The surface we are looking at belongs to a bacterial thioesterase family protein. Our binder, a three-helix miniprotein of 75 residues, covers a patch of strands where hydrophobic and charged side chains mix, along with a nearby helix and the target's C-terminal tail.

Here is the target: MFSTSISPRFCDTDALGHINNTVLPVWFLEGREDILRIFNPSLKTEDVSLVLAKIEIEYLGEIFFGREVEIRTFVLRIGTSSILVGQEAWQDQQLRSTATATMVNFDKHTRKSIPIPAEIRKRLAPYLLEAEG

And here is the starting binder: SEAAAVAAMKKRLLAAGLKPEDLSENEPIIERWLRHAERKLRKTTDPKRRKKLKKFIRALRRGLKATREVKAELQ

The predicted pose of the binder on its target:
């Protein structure tokens, strides 16, 4: 899995010291950077981009300012032109949130999805948790 | 077959160079996501979504089996 450390910001807190859940999509995006770099090592916007088609987030517990959050990122499925990414947000050794992100390998010029190249599939394989059948 | 799918994943895990530590890290993740998916299946009534969830659950169960078997073989 990939691991990303997040330091919650005070400006994202409510009056009770809880982190506003609206920041979690951004933290999950930061957690996906390693996958984005597999598709595009420079992260420069060029001919092909991996686009977010859907994200589903489950909020399981409160996240607090003043302690680090670990974002865990792994691959749940690799389709022909899409990947299903699973993510977890941990604080105080407790699972606070989960996400699934559906991302599509997309050609901006043709405005169509394109197959994930075999070399990229090979680079993703260490992080793939399911057995295709 | 299920056995063929598990065997194919075991080959993939070995070819990726995963170590026992990586497999020990992955195993509880797969177990949590199986529990999440099974809970979601119990709440889902739409036949099309249920079919997709069942397929996902089977794929994760195969992944868990392959992960456990490779971990045991490397020890």

Every structure and every effect on binding is a prediction model's presumably reasonable guess, not a measurement. Each candidate is built on the best design so far, the template. Mutations are always in the binder, and three-letter residue names refer to the target unless I say otherwise.

We begin with glutamate 25 to tryptophan and arginine 62 to threonine. The glutamate, in helix 2, rests on Met1; the arginine, in helix 3, hydrogen-bonds to the Ala131 backbone. Predicted binding seems weaker than the template's. Tryptophan adds contact with Arg72, but the shorter threonine loses the hydrogen bond, which may outweigh that gain.

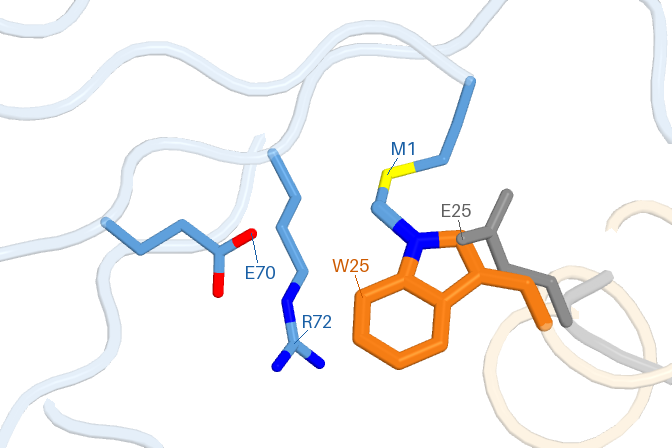
Glutamate 25 to tryptophan, with the old side chain gray, the new one orange, and target residues Met1, Glu70 and Arg72 blue. Throughout, dashed lines are the polar contacts of just the one model drawn; only those that persist from model to model count as bonds in the text.

Next come leucine 13 to tyrosine and glutamate 25 to aspartate. The leucine, in helix 1, has no steady partner, while the glutamate touches Met1. The pair leaves us a stronger predicted binder, and a new template. Aspartate keeps Met1, and tyrosine reaches Ala125 and hydrogen-bonds to the Leu128 backbone, plausibly giving helix 1 a fresh anchor.

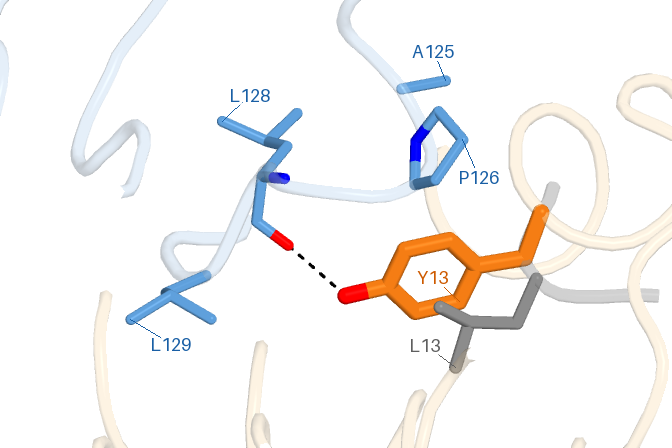
Leucine 13 to tyrosine, beside Ala125, Pro126, Leu128 and Leu129.

Now take methionine 9 to threonine and alanine 16 to tyrosine, both in helix 1. Methionine lies along the tail from Leu128 to Ala131; alanine grazes Pro126. Modelled binding afterwards: sharply reduced, tentatively. Threonine only brushes Glu132, the new tyrosine meets Ala125, and the binder shifts, undoing its Tyr13 contacts. Lost packing or added bulk could be responsible.

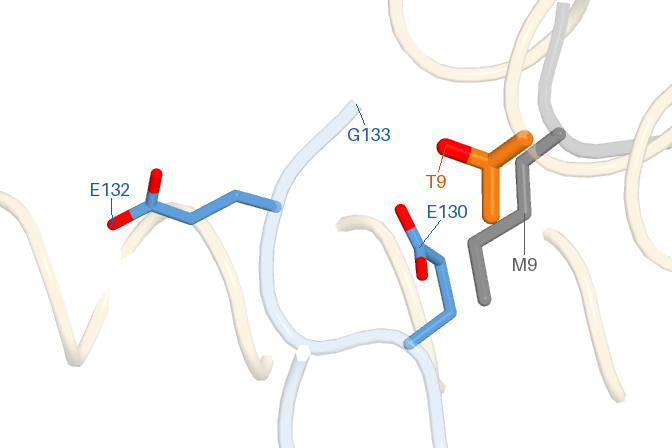
Methionine 9 to threonine near Glu130, Glu132 and Gly133, with the old binder laid onto the new pose.

Consider arginine 32 to histidine with arginine 62 to valine. The former arginine, in helix 2, sits near Arg72, salt-bridges Glu88 and leans on Trp90; the latter holds Ala131. This candidate is predicted to bind far less tightly than the template. It finds no reliable placement, so I can only suspect that shorter, largely uncharged side chains cannot keep those links.

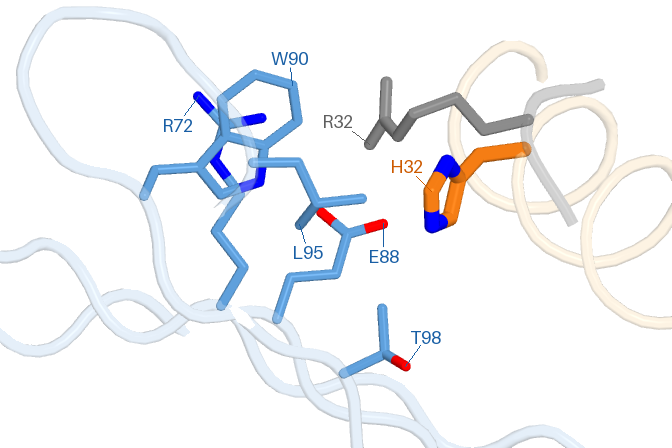
Arginine 32 to histidine, among Arg72, Glu88 and Trp90.

In helix 3, we try phenylalanine 56 to histidine and glycine 63 to asparagine. The ring contacts Leu76 and Glu130, and the glycine skims Leu129 and Ala131. If these were made, we would expect badly compromised binding. No dependable complex emerges, though asparagine might crowd a spot where glycine fits.

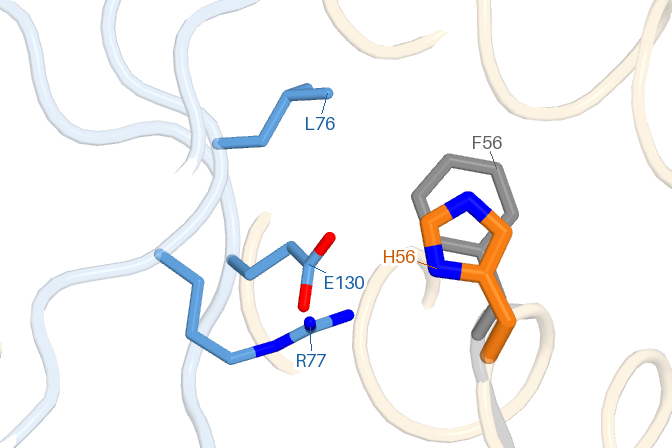
Phenylalanine 56 to histidine, overlaid on the earlier pose beside Leu76, Arg77 and Glu130.

What about phenylalanine 56 to lysine, again with glycine 63 to asparagine, starting from those same contacts? The short version of the prediction: likely much worse binding. Lysine gives up Leu76 and Glu130, asparagine presses on Leu129 and Glu130, and helix 1 loses some packing. The shared asparagine is a suspect, but is never tested alone.

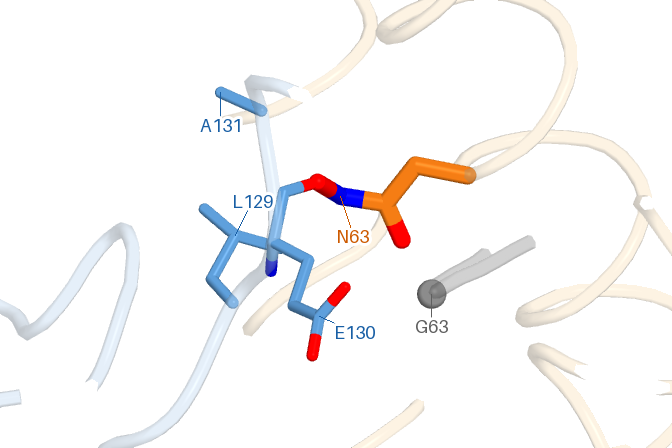
Glycine 63 to asparagine, against Leu129, Glu130 and Ala131.

Back in helix 1, we have arginine 12 to valine and alanine 16 to isoleucine. The arginine lightly touches Ala125 and Leu128, the alanine Pro126. Computed binding strength seems level with the template, which we keep. Valine hardly reaches Ala125, while isoleucine settles against Lys122 and Pro126, so a gain may be offsetting a loss.

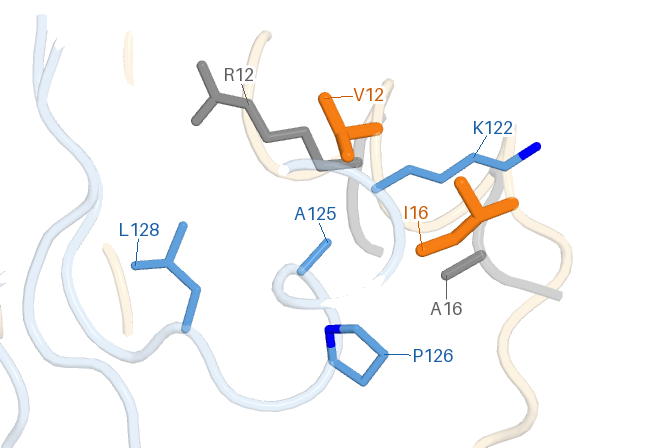
Alanine 16 to isoleucine and arginine 12 to valine, with Lys122, Ala125, Pro126 and Leu128.

On helix 2 come isoleucine 29 to valine and lysine 40 to arginine. Isoleucine nestles among Met1, Phe74 and Leu129, and lysine pairs with Glu58. These mutations leave a much weaker predicted binder. Arginine bridges both Glu56 and Glu58, but valine retains only Phe74, and packing loosens elsewhere. An extra salt bridge apparently cannot replace a well-filled hydrophobic patch.

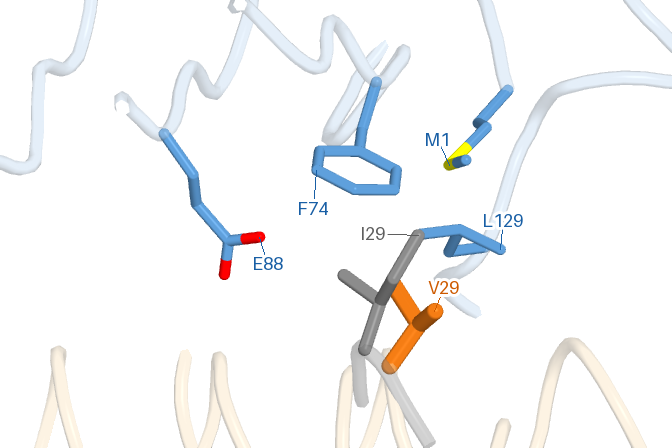
Isoleucine 29 to valine, among Met1, Phe74, Glu88 and Leu129.

Our next candidate combines histidine 36 to methionine with phenylalanine 56 to histidine. The old histidine, in helix 2, just reaches Glu58; the phenylalanine lies on Leu76 and Glu130. Modelled binding afterwards: improved, tentatively, so this becomes the template. Methionine rests on Thr98, and the new histidine hydrogen-bonds to Glu130; either could help. Histidine at 56 is evidently acceptable here, which deepens our suspicion of the earlier asparagine.

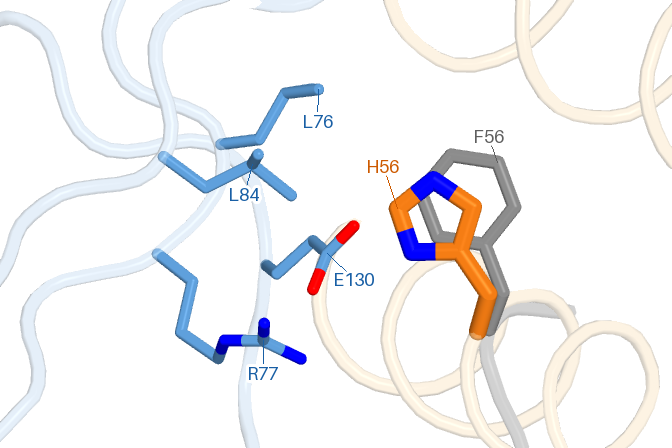
Phenylalanine 56 to histidine, near Leu76, Arg77, Leu84 and Glu130.

Now we try tryptophan 33 to tyrosine and arginine 62 to lysine. From helix 2, tryptophan covers Phe74, Leu76, Gly86, Thr98 and Thr100 and hydrogen-bonds to Glu88; the arginine touches Ala131. This candidate is expected to bind far less tightly than the template. Its placement is uncertain, but tyrosine's smaller ring probably cannot cover the strands as the indole does.

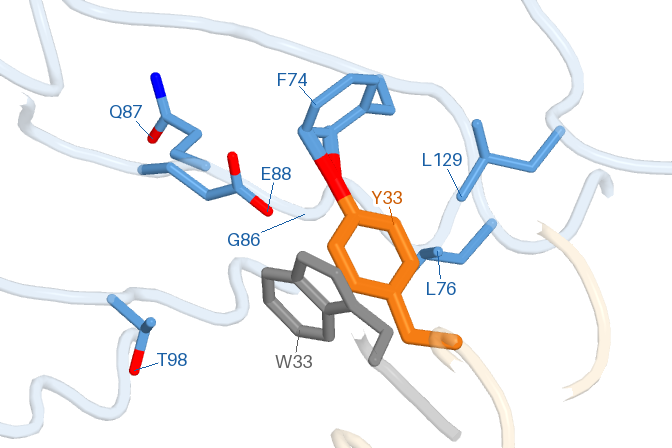
Tryptophan 33 to tyrosine, over Phe74, Leu76, Gly86, Glu88 and Thr98.

Take arginine 32 to histidine with arginine 62 to asparagine, where one arginine engages Glu88 and Trp90 and the other Ala131. Were these made, binding would probably be severely compromised, by the prediction. Neither replacement keeps a steady contact, and the binder moves, suggesting that arginine's reach or charge helps position it.

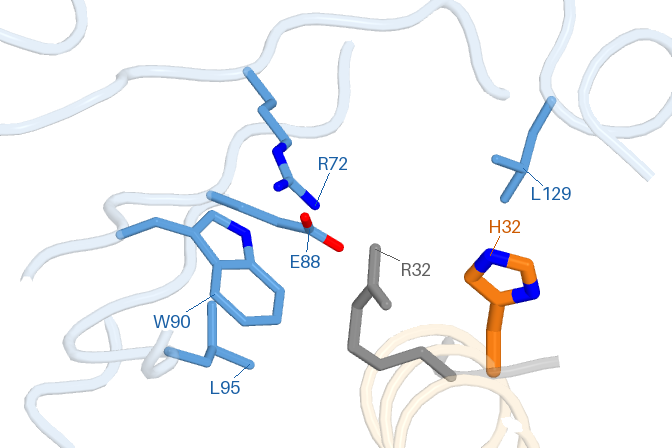
Arginine 32 to histidine, with Arg72, Glu88, Trp90 and Leu95.

Then there is methionine 9 to leucine with alanine 15 to aspartate, in helix 1. Methionine spans Leu128 to Ala131, and alanine has no regular partner. In short, the prediction is likely better binding, and we adopt this template. Leucine keeps Leu128 and Ala131, and aspartate grazes Lys122. The binder's Arg32 gains Leu95, and its Arg62 regains the Ala131 hydrogen bond. Better seating or charge attraction may explain it.

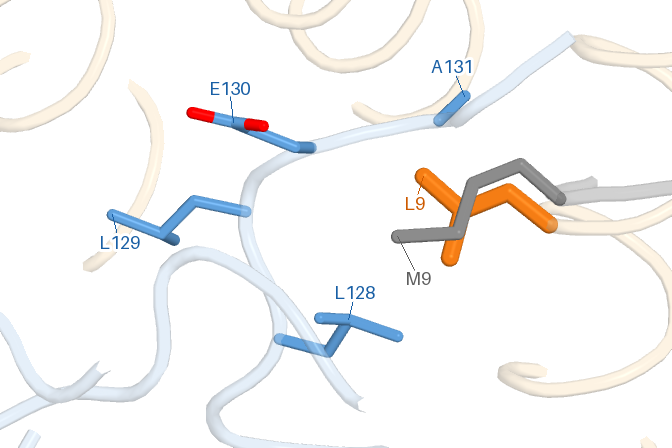
Methionine 9 to leucine, along Leu128, Leu129, Glu130 and Ala131.

Next are arginine 12 to methionine and lysine 51 to arginine. The old arginine now sits near the like-charged Arg121, while the lysine, in helix 3, makes no lasting contact. Predicted binding seems far weaker than the template's. No trustworthy arrangement appears, and the contacts don't explain why, since removing a repulsion should help.

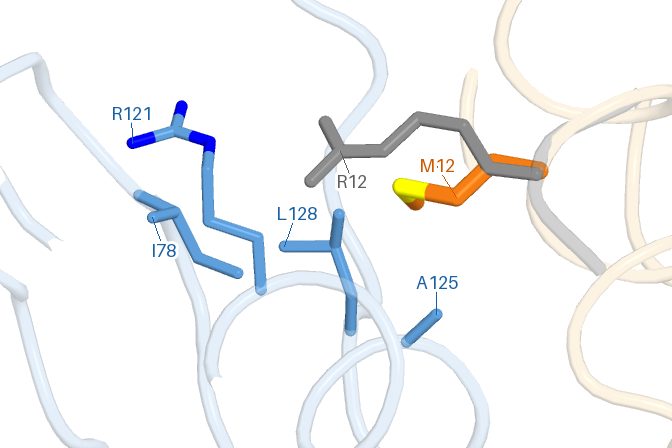
Arginine 12 to methionine, overlaid on the earlier pose near Ile78, Arg121, Ala125 and Leu128.

Consider alanine 5 to phenylalanine with arginine 12 to aspartate. The alanine, early in helix 1, brushes the tail's tip, and the arginine neighbours Arg121. The pair leaves a much weaker binder in the model. Phenylalanine finds Ala131 and aspartate finds Ala125, but the binder's Leu9 and Tyr13 respectively lose those partners, so the newcomers may displace useful packing.

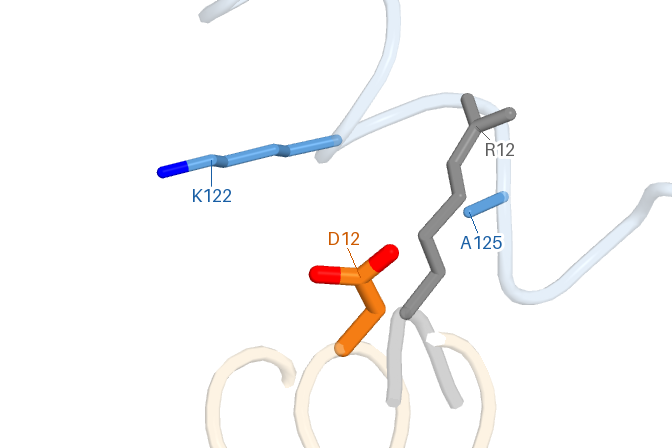
Arginine 12 to aspartate near Lys122 and Ala125, with the old binder laid onto the new pose.

We turn to proline 28 to glutamate and proline 47 to arginine, in helices 2 and 3, neither in steady contact with the target. Computed binding afterwards: unchanged, tentatively, and the template stays. The replacements find no partners either, which probably explains the tolerance, despite some packing lost elsewhere.

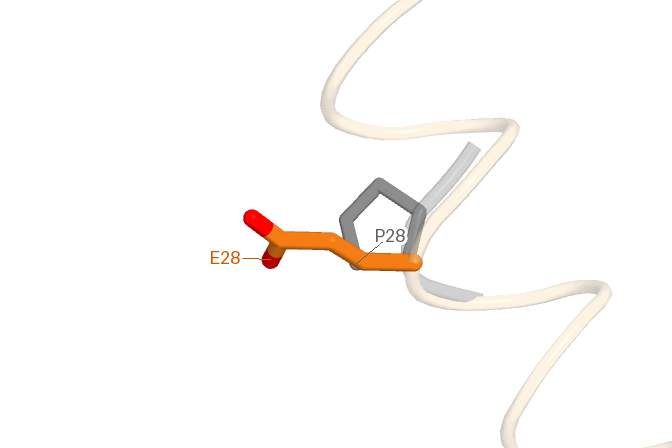
Proline 28 to glutamate, with no target residue close enough to draw.

Now come arginine 12 to alanine and arginine 62 to lysine, one starting near Arg121, the other bonded to the Ala131 backbone. This candidate is predicted to hold the target far less tightly. Both positions disengage, the binder shifts, and its Asn26 loses a hydrogen bond to Pro126. Lysine keeps the charge but may lack arginine's bonding geometry, though alanine could share the blame.

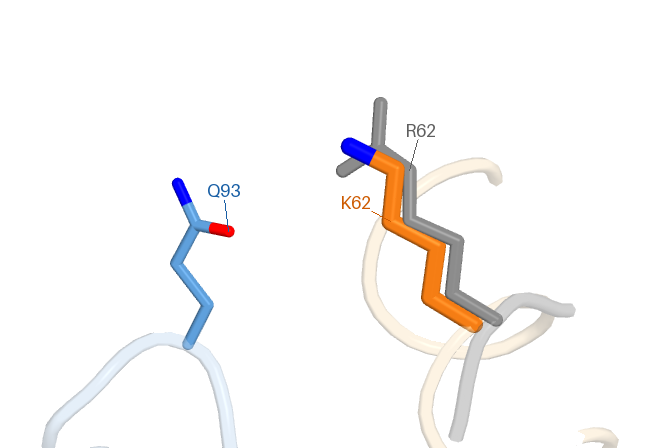
Arginine 62 to lysine near Gln93, with the old binder laid onto the new pose.

Take arginine 12 to methionine with aspartate 22 to glutamine. The arginine lies near Arg121, and the aspartate, in helix 2, skims Pro126. If these were made, we would expect binding to suffer greatly. The model cannot place the binder with confidence. Losing this arginine is a recurring suspect, but its contacts offer no explanation.

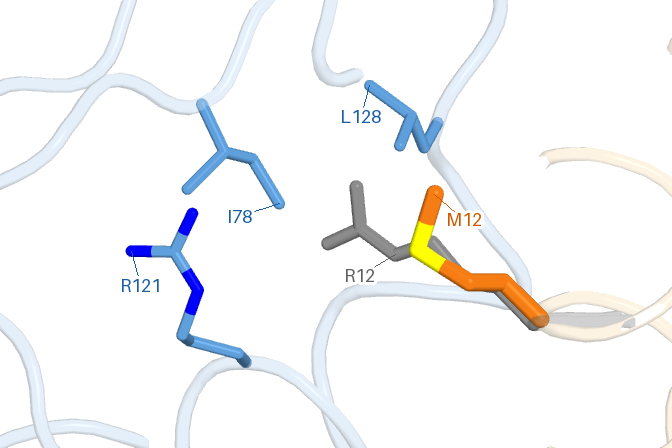
Arginine 12 to methionine, overlaid on the earlier pose beside Ile78, Arg121 and Leu128.

So the best design carries leucine 13 to tyrosine, glutamate 25 to aspartate, histidine 36 to methionine, phenylalanine 56 to histidine, methionine 9 to leucine and alanine 15 to aspartate. It is predicted to bind far better than the start, with a confidently modelled interface.

Here is its sequence: SEAAAVAALKKRYLDAGLKPEDLSDNEPIIERWLRMAERKLRKTTDPKRRKKLKKHIRALRRGLKATREVKAELQ

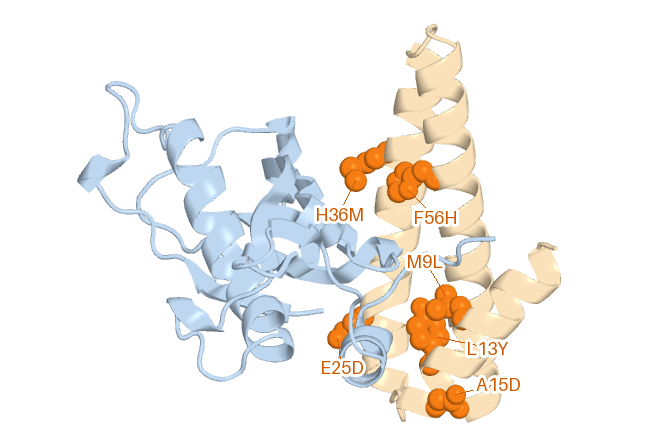
The whole final complex, with the target pale blue, the binder pale orange and the changed side chains as orange spheres.

What does this target want? Mutations came in pairs, so single preferences remain inferences. Over the strands, the predictions favor generous hydrophobic packing from the binder: tryptophan at 33, isoleucine at 29 and methionine at 36, with arginine at 32 and lysine at 40 meeting Glu88 and Glu58. Along the target's helix and tail, they favor leucine at binder position 9 and hydrogen-bond donors around it: tyrosine at 13, asparagine at 26 and arginine at 62 for the backbone, and histidine at 56 for Glu130.

They argue against shrinking binder positions 29, 32 or 33, replacing arginine at 62, or putting threonine at 9 or asparagine at 63. They also favor keeping arginine at 12 despite its like-charged neighbour, since its loss is tolerated only once, as valine alongside isoleucine at 16.